Researcher: This site on 4a-hydroxytetrahydrobiopterin dehydratase from Paenibacillus combines a strand, with its polar backbone, and a helical surface that mixes greasy and acidic side chains. A minibinder has to compensate for the water it displaces from the polar groups while fitting the nonpolar ones.

The target sequence is: MVFTQEEVEAHLDKLEGWEYEEGRWIVRKFTFTSFMKGIAFVDEVGLISEAFNHHPFITIDHKVVTLRLTSWDDGGITAIDIKEAQQYNEAYDRMMQN

The starting binder is: MKIEIEFKDGKAKVKIHRPDGTVIDLVVKNPENLADYLIPAYLDPEKFIEWAKKNYGKDITIRVRKED

Backbone model:
Amino acid sequence: MVFTQEEVEAHLDKLEGWEYEEGRWIVRKFTFTSFMKGIAFVDEVGLISEAFNHHPFITIDHKVVTLRLTSWDDGGITAIDIKEAQQYNEAYDRMMQN
Amino acid sequence: MKIEIEFKDGKAKVKIHRPDGTVIDLVVKNPENLADYLIPAYLDPEKFIEWAKKNYGKDITIRVRKED
């Protein structure tokens, strides 16, 4: 269930902007043109994470939203983390197309 | 201003770090509309704190403290 470092890195090669952190987290920073757009994105993250029943840690610093994902109970990165990160990338891309 | 959000036990635990060194600790019991809390807290924190104290325990809990 928990991916090896090599497996995580292979998944991250196809996952824009996400990095492996401290052997336990995948992390991406999302930059926005305004604080309000960042908040709208956090609202989307809330909906997606609730649908997965699996939630990232969220930090908002001015116009940057940082999402950090791990499967805490499993002690590492699992398939749900990768699938969820892809959904956040897709949400971000939709917001930024306009 | 920096905002940290952790989802735990079906709630959102929020820390809002204000430039003056105070922290607003907020627990949102039904976090499906977090923006409804985060936006007012960002735009007018004093008015938000006053409102939140009147709504304490119903939809949210709030604590204002100094950052250690």

Modeller: All structures and outcomes here are computed, not measured. At the start, the binder's first strand pairs with the target's strand, while its first helix lies against target F35, M36 and I39. Each step is compared with the template, meaning the best design so far.

Researcher: What does I5->V do in the binder's first strand?

Modeller: It is expected to make little difference, so the template stays. Valine, one carbon smaller, keeps both the backbone hydrogen bond and the packing with target I58. Binder F7 also gains a contact with target G46, without evident benefit.

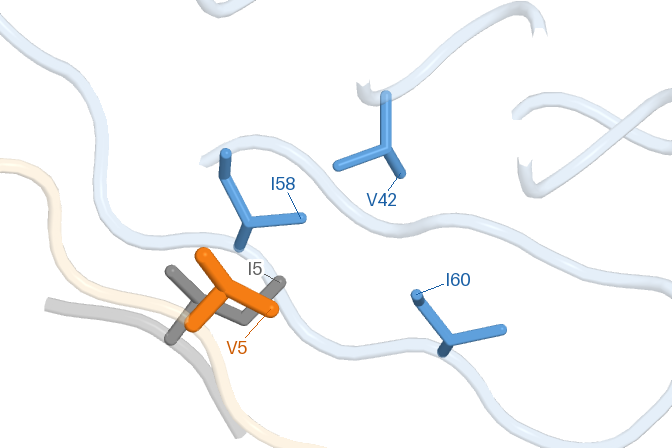
Binder I5->V near target V42, I58 and I60, with the old side chain gray, the new one orange and target residues blue. In every panel, a dashed line is a polar contact in that particular model; the discussion ignores those that don't recur across predictions.

Researcher: And W51->F, in the second helix?

Modeller: The expected effect is neutral, and the change is not kept. Neither aromatic side chain makes lasting contact with the target, although the backbone of binder A35 gains a hydrogen bond to target D43.

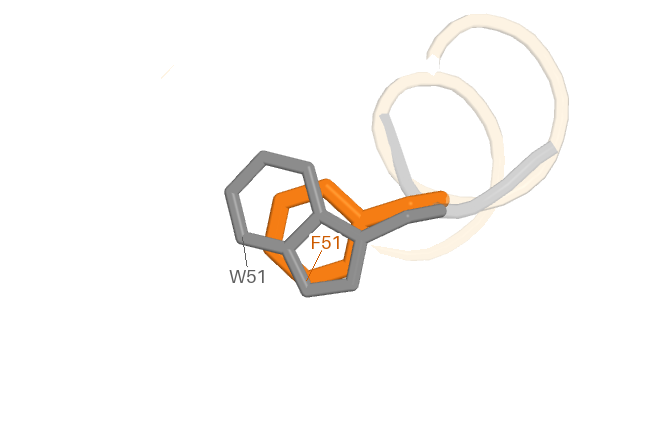
Binder W51->F, with no target residue near enough to draw.

Researcher: Back on the first strand, what about I5->Y?

Modeller: That is expected to hurt greatly. Isoleucine sits against target I58, whereas the tyrosine variant cannot be placed reliably on the target. Its long ring may not fit where the strands meet, so isoleucine stays.

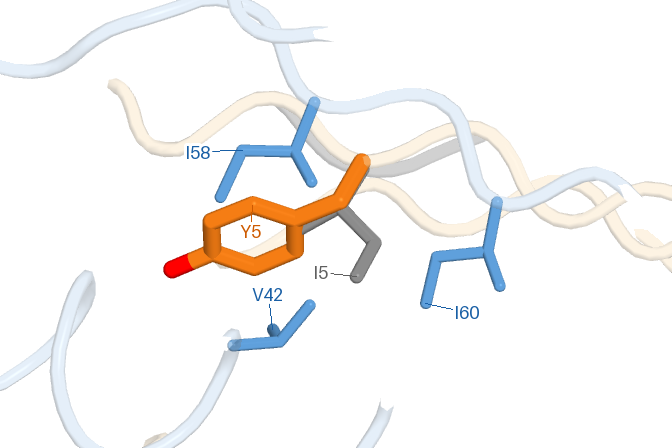
Binder I5->Y beside target V42, I58 and I60.

Researcher: How does K2->R in that strand fare with P31->W in the first helix?

Modeller: Together they are expected to help, and both enter the template. Arginine lies against target T59 as lysine does. Proline has no stable contact, but tryptophan reaches target G46 and E50, and the binder A35 backbone bonds to target D43. Glycine leaves room for a broad ring, which makes tryptophan a plausible source of the gain, though the step does not separate the changes.

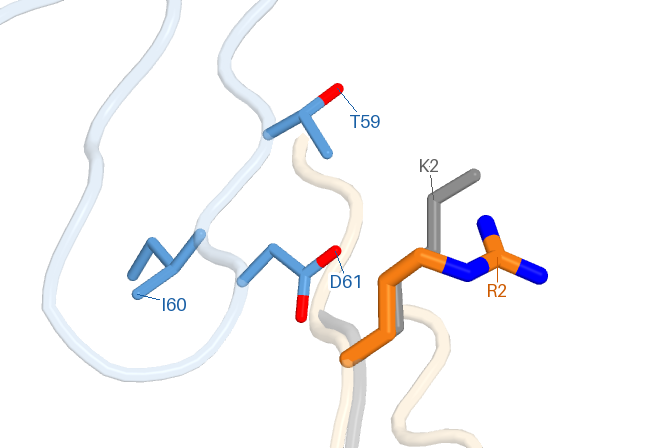
Binder K2->R beside target T59, I60 and D61.

Researcher: What about R2->P with E32->D, again in the strand and first helix?

Modeller: This pair is expected to hurt and is dropped. Position 2 gives up its packing against target T59 and only grazes I60, while position 32 trades a faint contact with target L47 for one with D43. Proline may distort the strand, or aspartate may sit poorly near another acid.

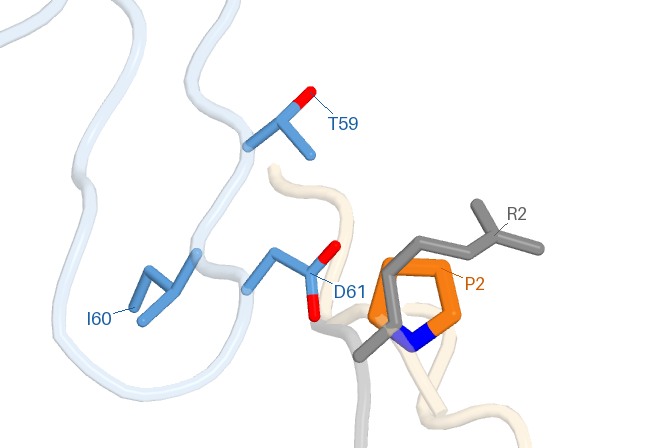
Binder R2->P beside target T59, I60 and D61.

Researcher: Suppose the first strand takes I3->T and I5->R.

Modeller: They are expected to hurt badly, leaving the template as it is. The isoleucines cover target F35, I58 and I60 and supply backbone pairing, but the variant has no dependable bound arrangement. Polar and charged groups probably suit this greasy patch poorly, though neither change can be blamed alone.

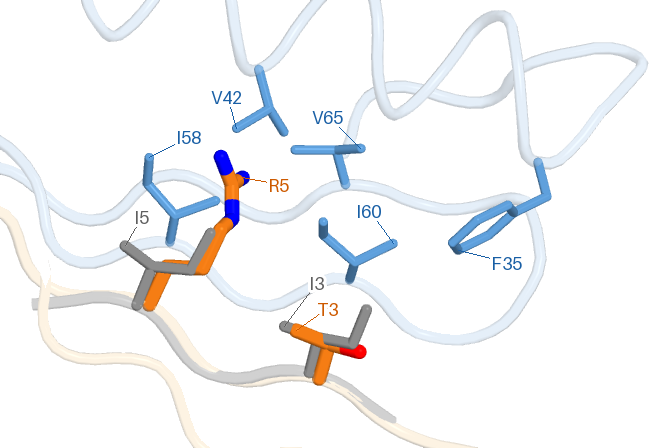
Binder I3->T and I5->R, overlaid on the earlier pose, near target F35, V42, I58, I60 and V65.

Researcher: How about I5->F by itself?

Modeller: It too is expected to hurt severely, and is discarded. Phenylalanine keeps isoleucine's packing and backbone bond with target I58 and adds target V42 and I60. Binder M1 also gains contacts with target F35 and H62. However, binder Y42 leaves target F35, and binder A35 loses its bond to target D43. The ring may wedge the binder's helix away. Since tyrosine also fares badly, bulk looks a likelier problem than its hydroxyl.

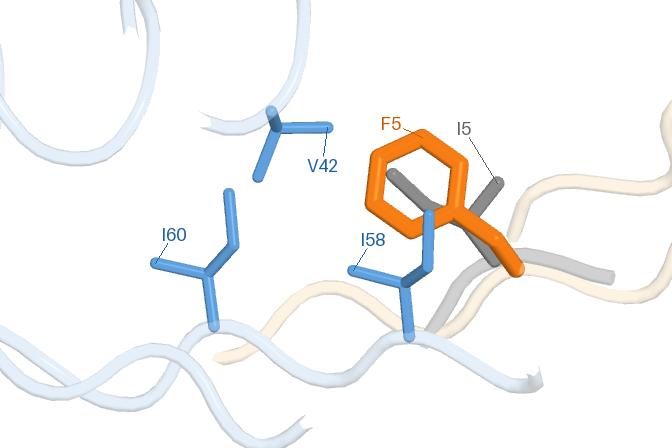
Binder I5->F beside target V42, I58 and I60.

Researcher: Further along the strand, what does F7->P do?

Modeller: This change is expected to help, and it is carried forward. Phenylalanine touches target H55 and I58, while proline nestles against H55, P56 and F57. Its compact ring may better match the place where the target's loop becomes a strand. Binder W31 also exchanges target E50 for H55, and binder E32 settles against target L47 and E50.

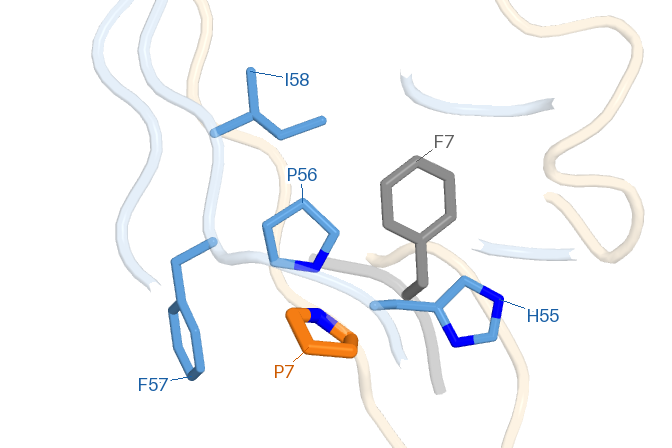
Binder F7->P beside target H55, P56, F57 and I58.

Researcher: And I3->E with P7->L, in the same strand?

Modeller: Those are expected to hurt a great deal, so neither stays. In the template, binder I3 covers target F35 and I60 and binder P7 meets the loop, but the variant finds no convincing placement. Burying glutamate's charge against nonpolar residues is a likely cost, and leucine may add to it.

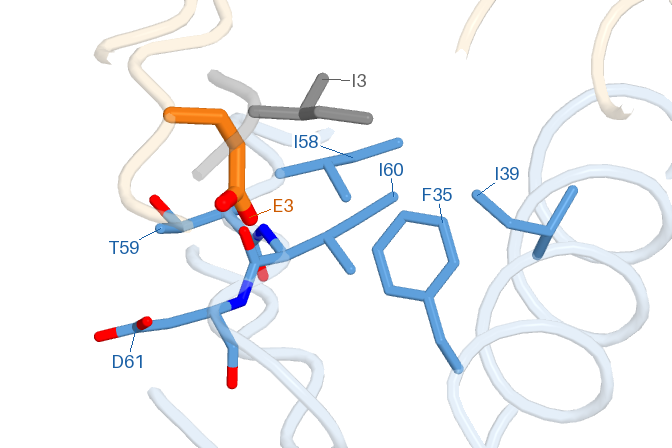
Binder I3->E, overlaid on the earlier pose, near target F35, I39, I58 and I60.

Researcher: What happens with I39->P in the binder's first helix?

Modeller: Proline is expected to hurt here, and isoleucine remains. Both touch target M36 and the target's own I39, but proline lacks the amide hydrogen that helices use for bonding and may strain this one. Binder E32 also comes close to target E50, a possible repulsion, even as binder R2 gains contact with target T59.

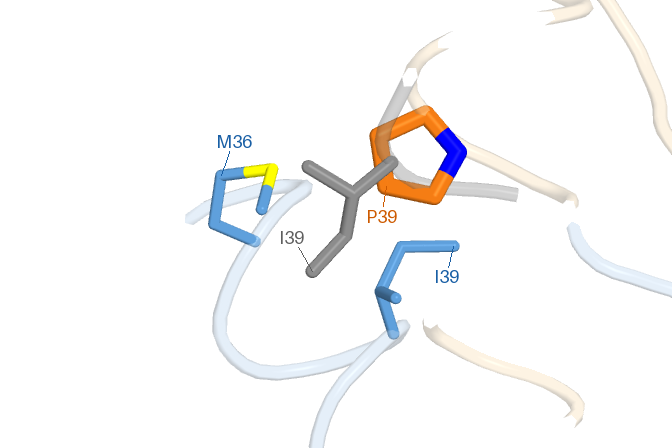
Binder I39->P beside target M36 and I39.

Researcher: What about its neighbour, P40->R?

Modeller: That is expected to help, and it joins the template. Neither residue contacts the target steadily, so the effect seems indirect, perhaps through a more regular helix. Binder W31 leaves target G46 to pack against E50 and bond to it through the tryptophan backbone. The backbones of binder L34 and A35 lose their bonds to target D43, so the contacts alone do not settle the cause.

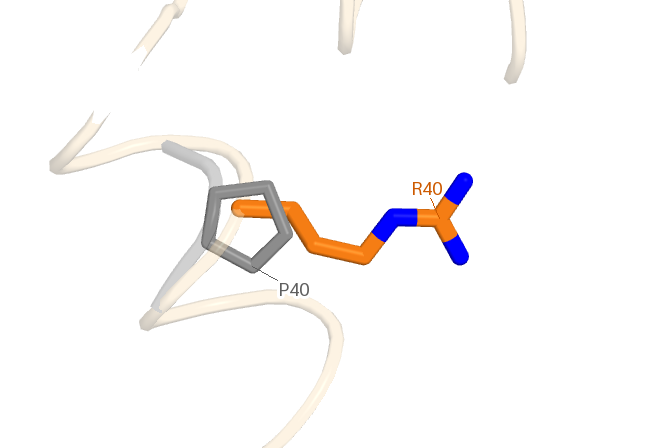
Binder P40->R, with no target residue near enough to draw.

Researcher: Take E4->V in the first strand with E32->R in the first helix.

Modeller: The combination is expected to help, and both are kept. Contacts hardly move: glutamate 4 brushes target I58 and T59, valine only I58, and either residue at 32 lies against target L47 and E50. A positive charge should suit that acid better, and valine generally favors strands. Either change could be responsible.

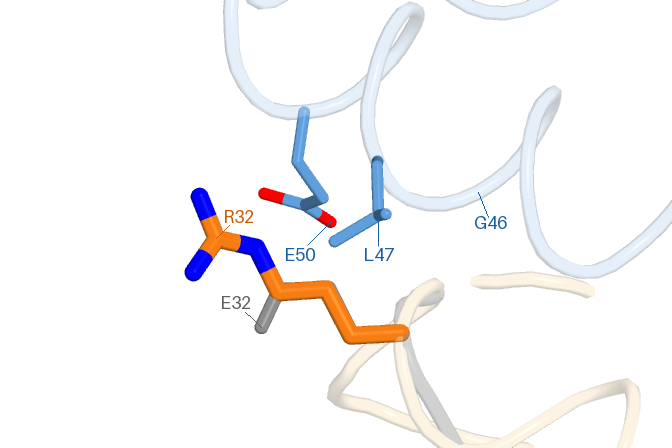
Binder E32->R beside target G46, L47 and E50.

Researcher: How do A35->F and I39->L fare in the binder's first helix?

Modeller: They are expected to hurt considerably and are dropped. Alanine fits against target D43, while phenylalanine extends to target I39 and A40 as well. Leucine keeps target M36 but loses target I39, and binder W31 loses its bond to target E50. The larger ring or the altered branching may unseat the helix.

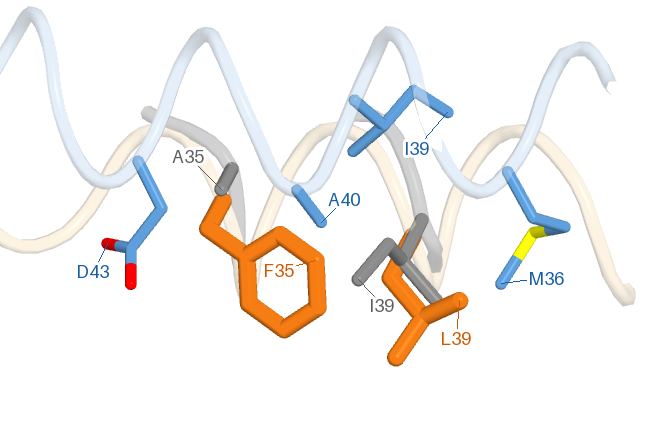
Binder A35->F and I39->L beside target M36, I39, A40 and D43.

Researcher: At the start of the binder chain, what about M1->Q with R2->M?

Modeller: No real change is expected, and the template stands. Methionine's packing against target F35 gives way to glutamine skimming target I60, D61 and H62. Position 2 goes from resting on target D61 to brushing I60. The original contacts may therefore contribute little.

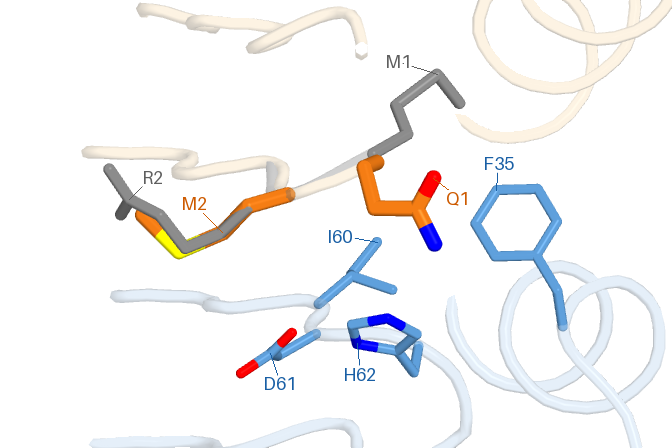
Binder M1->Q and R2->M beside target F35, I60, D61 and H62.

Researcher: What does the strand change P7->L do alone?

Modeller: It is expected to hurt, so proline stays. Leucine touches target H55 and I58, as phenylalanine does, and misses P56 and F57. Binder W31 loses target H55 and its bond to E50, and binder R32 also leaves E50. New contacts elsewhere, including binder I5 with target I60, do not compensate. This supports a preference for proline's shape. It also suggests that I3->E adds to the damage in the earlier pair, although the templates differ.

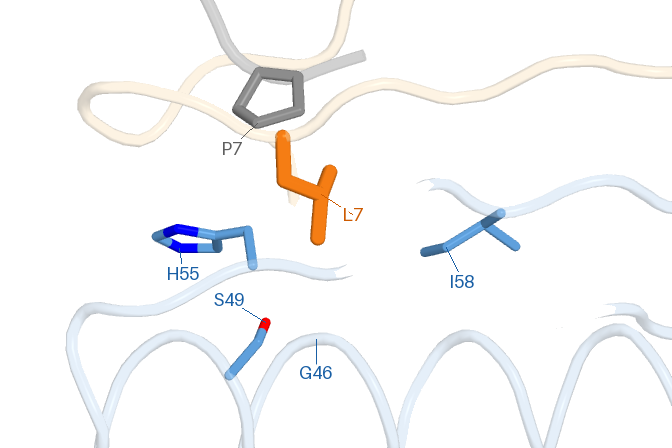
Binder P7->L, with the old binder overlaid on the new pose, near target G46, S49, H55 and I58.

Researcher: And W31->P with Y42->D, at opposite ends of the first helix?

Modeller: This step is expected to hurt sharply and is not adopted. Tryptophan engages target E50 and H55, and tyrosine covers target F35 and M36, but neither replacement holds a contact. Binder M1, R2 and R32 lose contacts too. Both ends of the helix seem to lose their anchors, in unknown shares of the total cost.

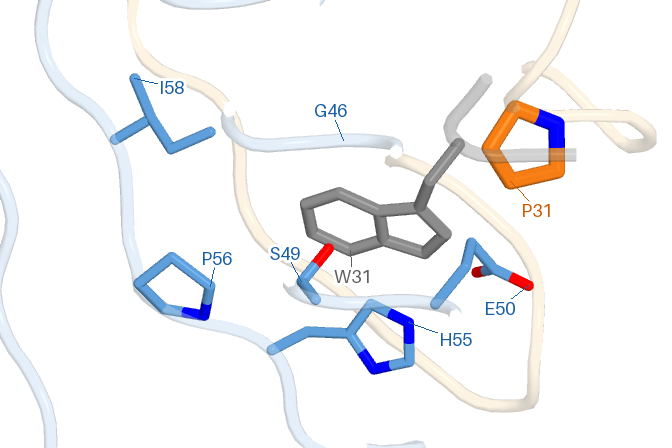
Binder W31->P near target G46, S49, E50, H55, P56 and I58.

Researcher: Which design comes out best overall?

Modeller: The one carrying K2->R, E4->V, F7->P, P31->W, E32->R and P40->R. It is predicted to be far better than the start, with a confidently modelled interface.

Its sequence is: MRIVIEPKDGKAKVKIHRPDGTVIDLVVKNWRNLADYLIRAYLDPEKFIEWAKKNYGKDITIRVRKED

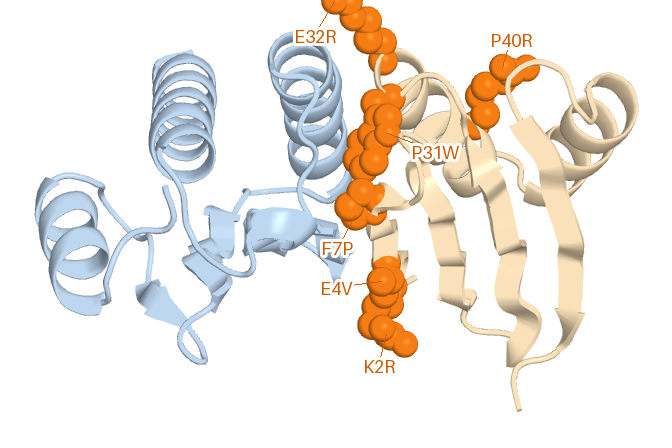
The final complex, with the target pale blue, the binder pale orange and side chains that differ from the start as orange spheres.

Researcher: What does this target want from a binder?

Modeller: The predictions favor a strand whose positions 3 and 5 pair with the backbone of target I60 and I58 and carry branched, nonpolar side chains: isoleucine at 3, and isoleucine or valine at 5. Proline at 7 suits the stretch from target H55 to F57.

On the binder's helix, they favor tryptophan at 31 and arginine at 32 near target E50, a small residue at 35, and L38, I39 and Y42 over the greasy patch of target F35, M36 and I39. Much of that rests on paired changes, and L38 on its contacts alone. Arginine is preferred to proline at 40, even without a steady contact.

They disfavor aromatic rings at binder position 5 and proline at 39 and, less certainly, polar or charged residues at 3 and 5, bulk at 35, and removal of the aromatic residues at 31 and 42. Extra contacts are no sure gain when they displace others.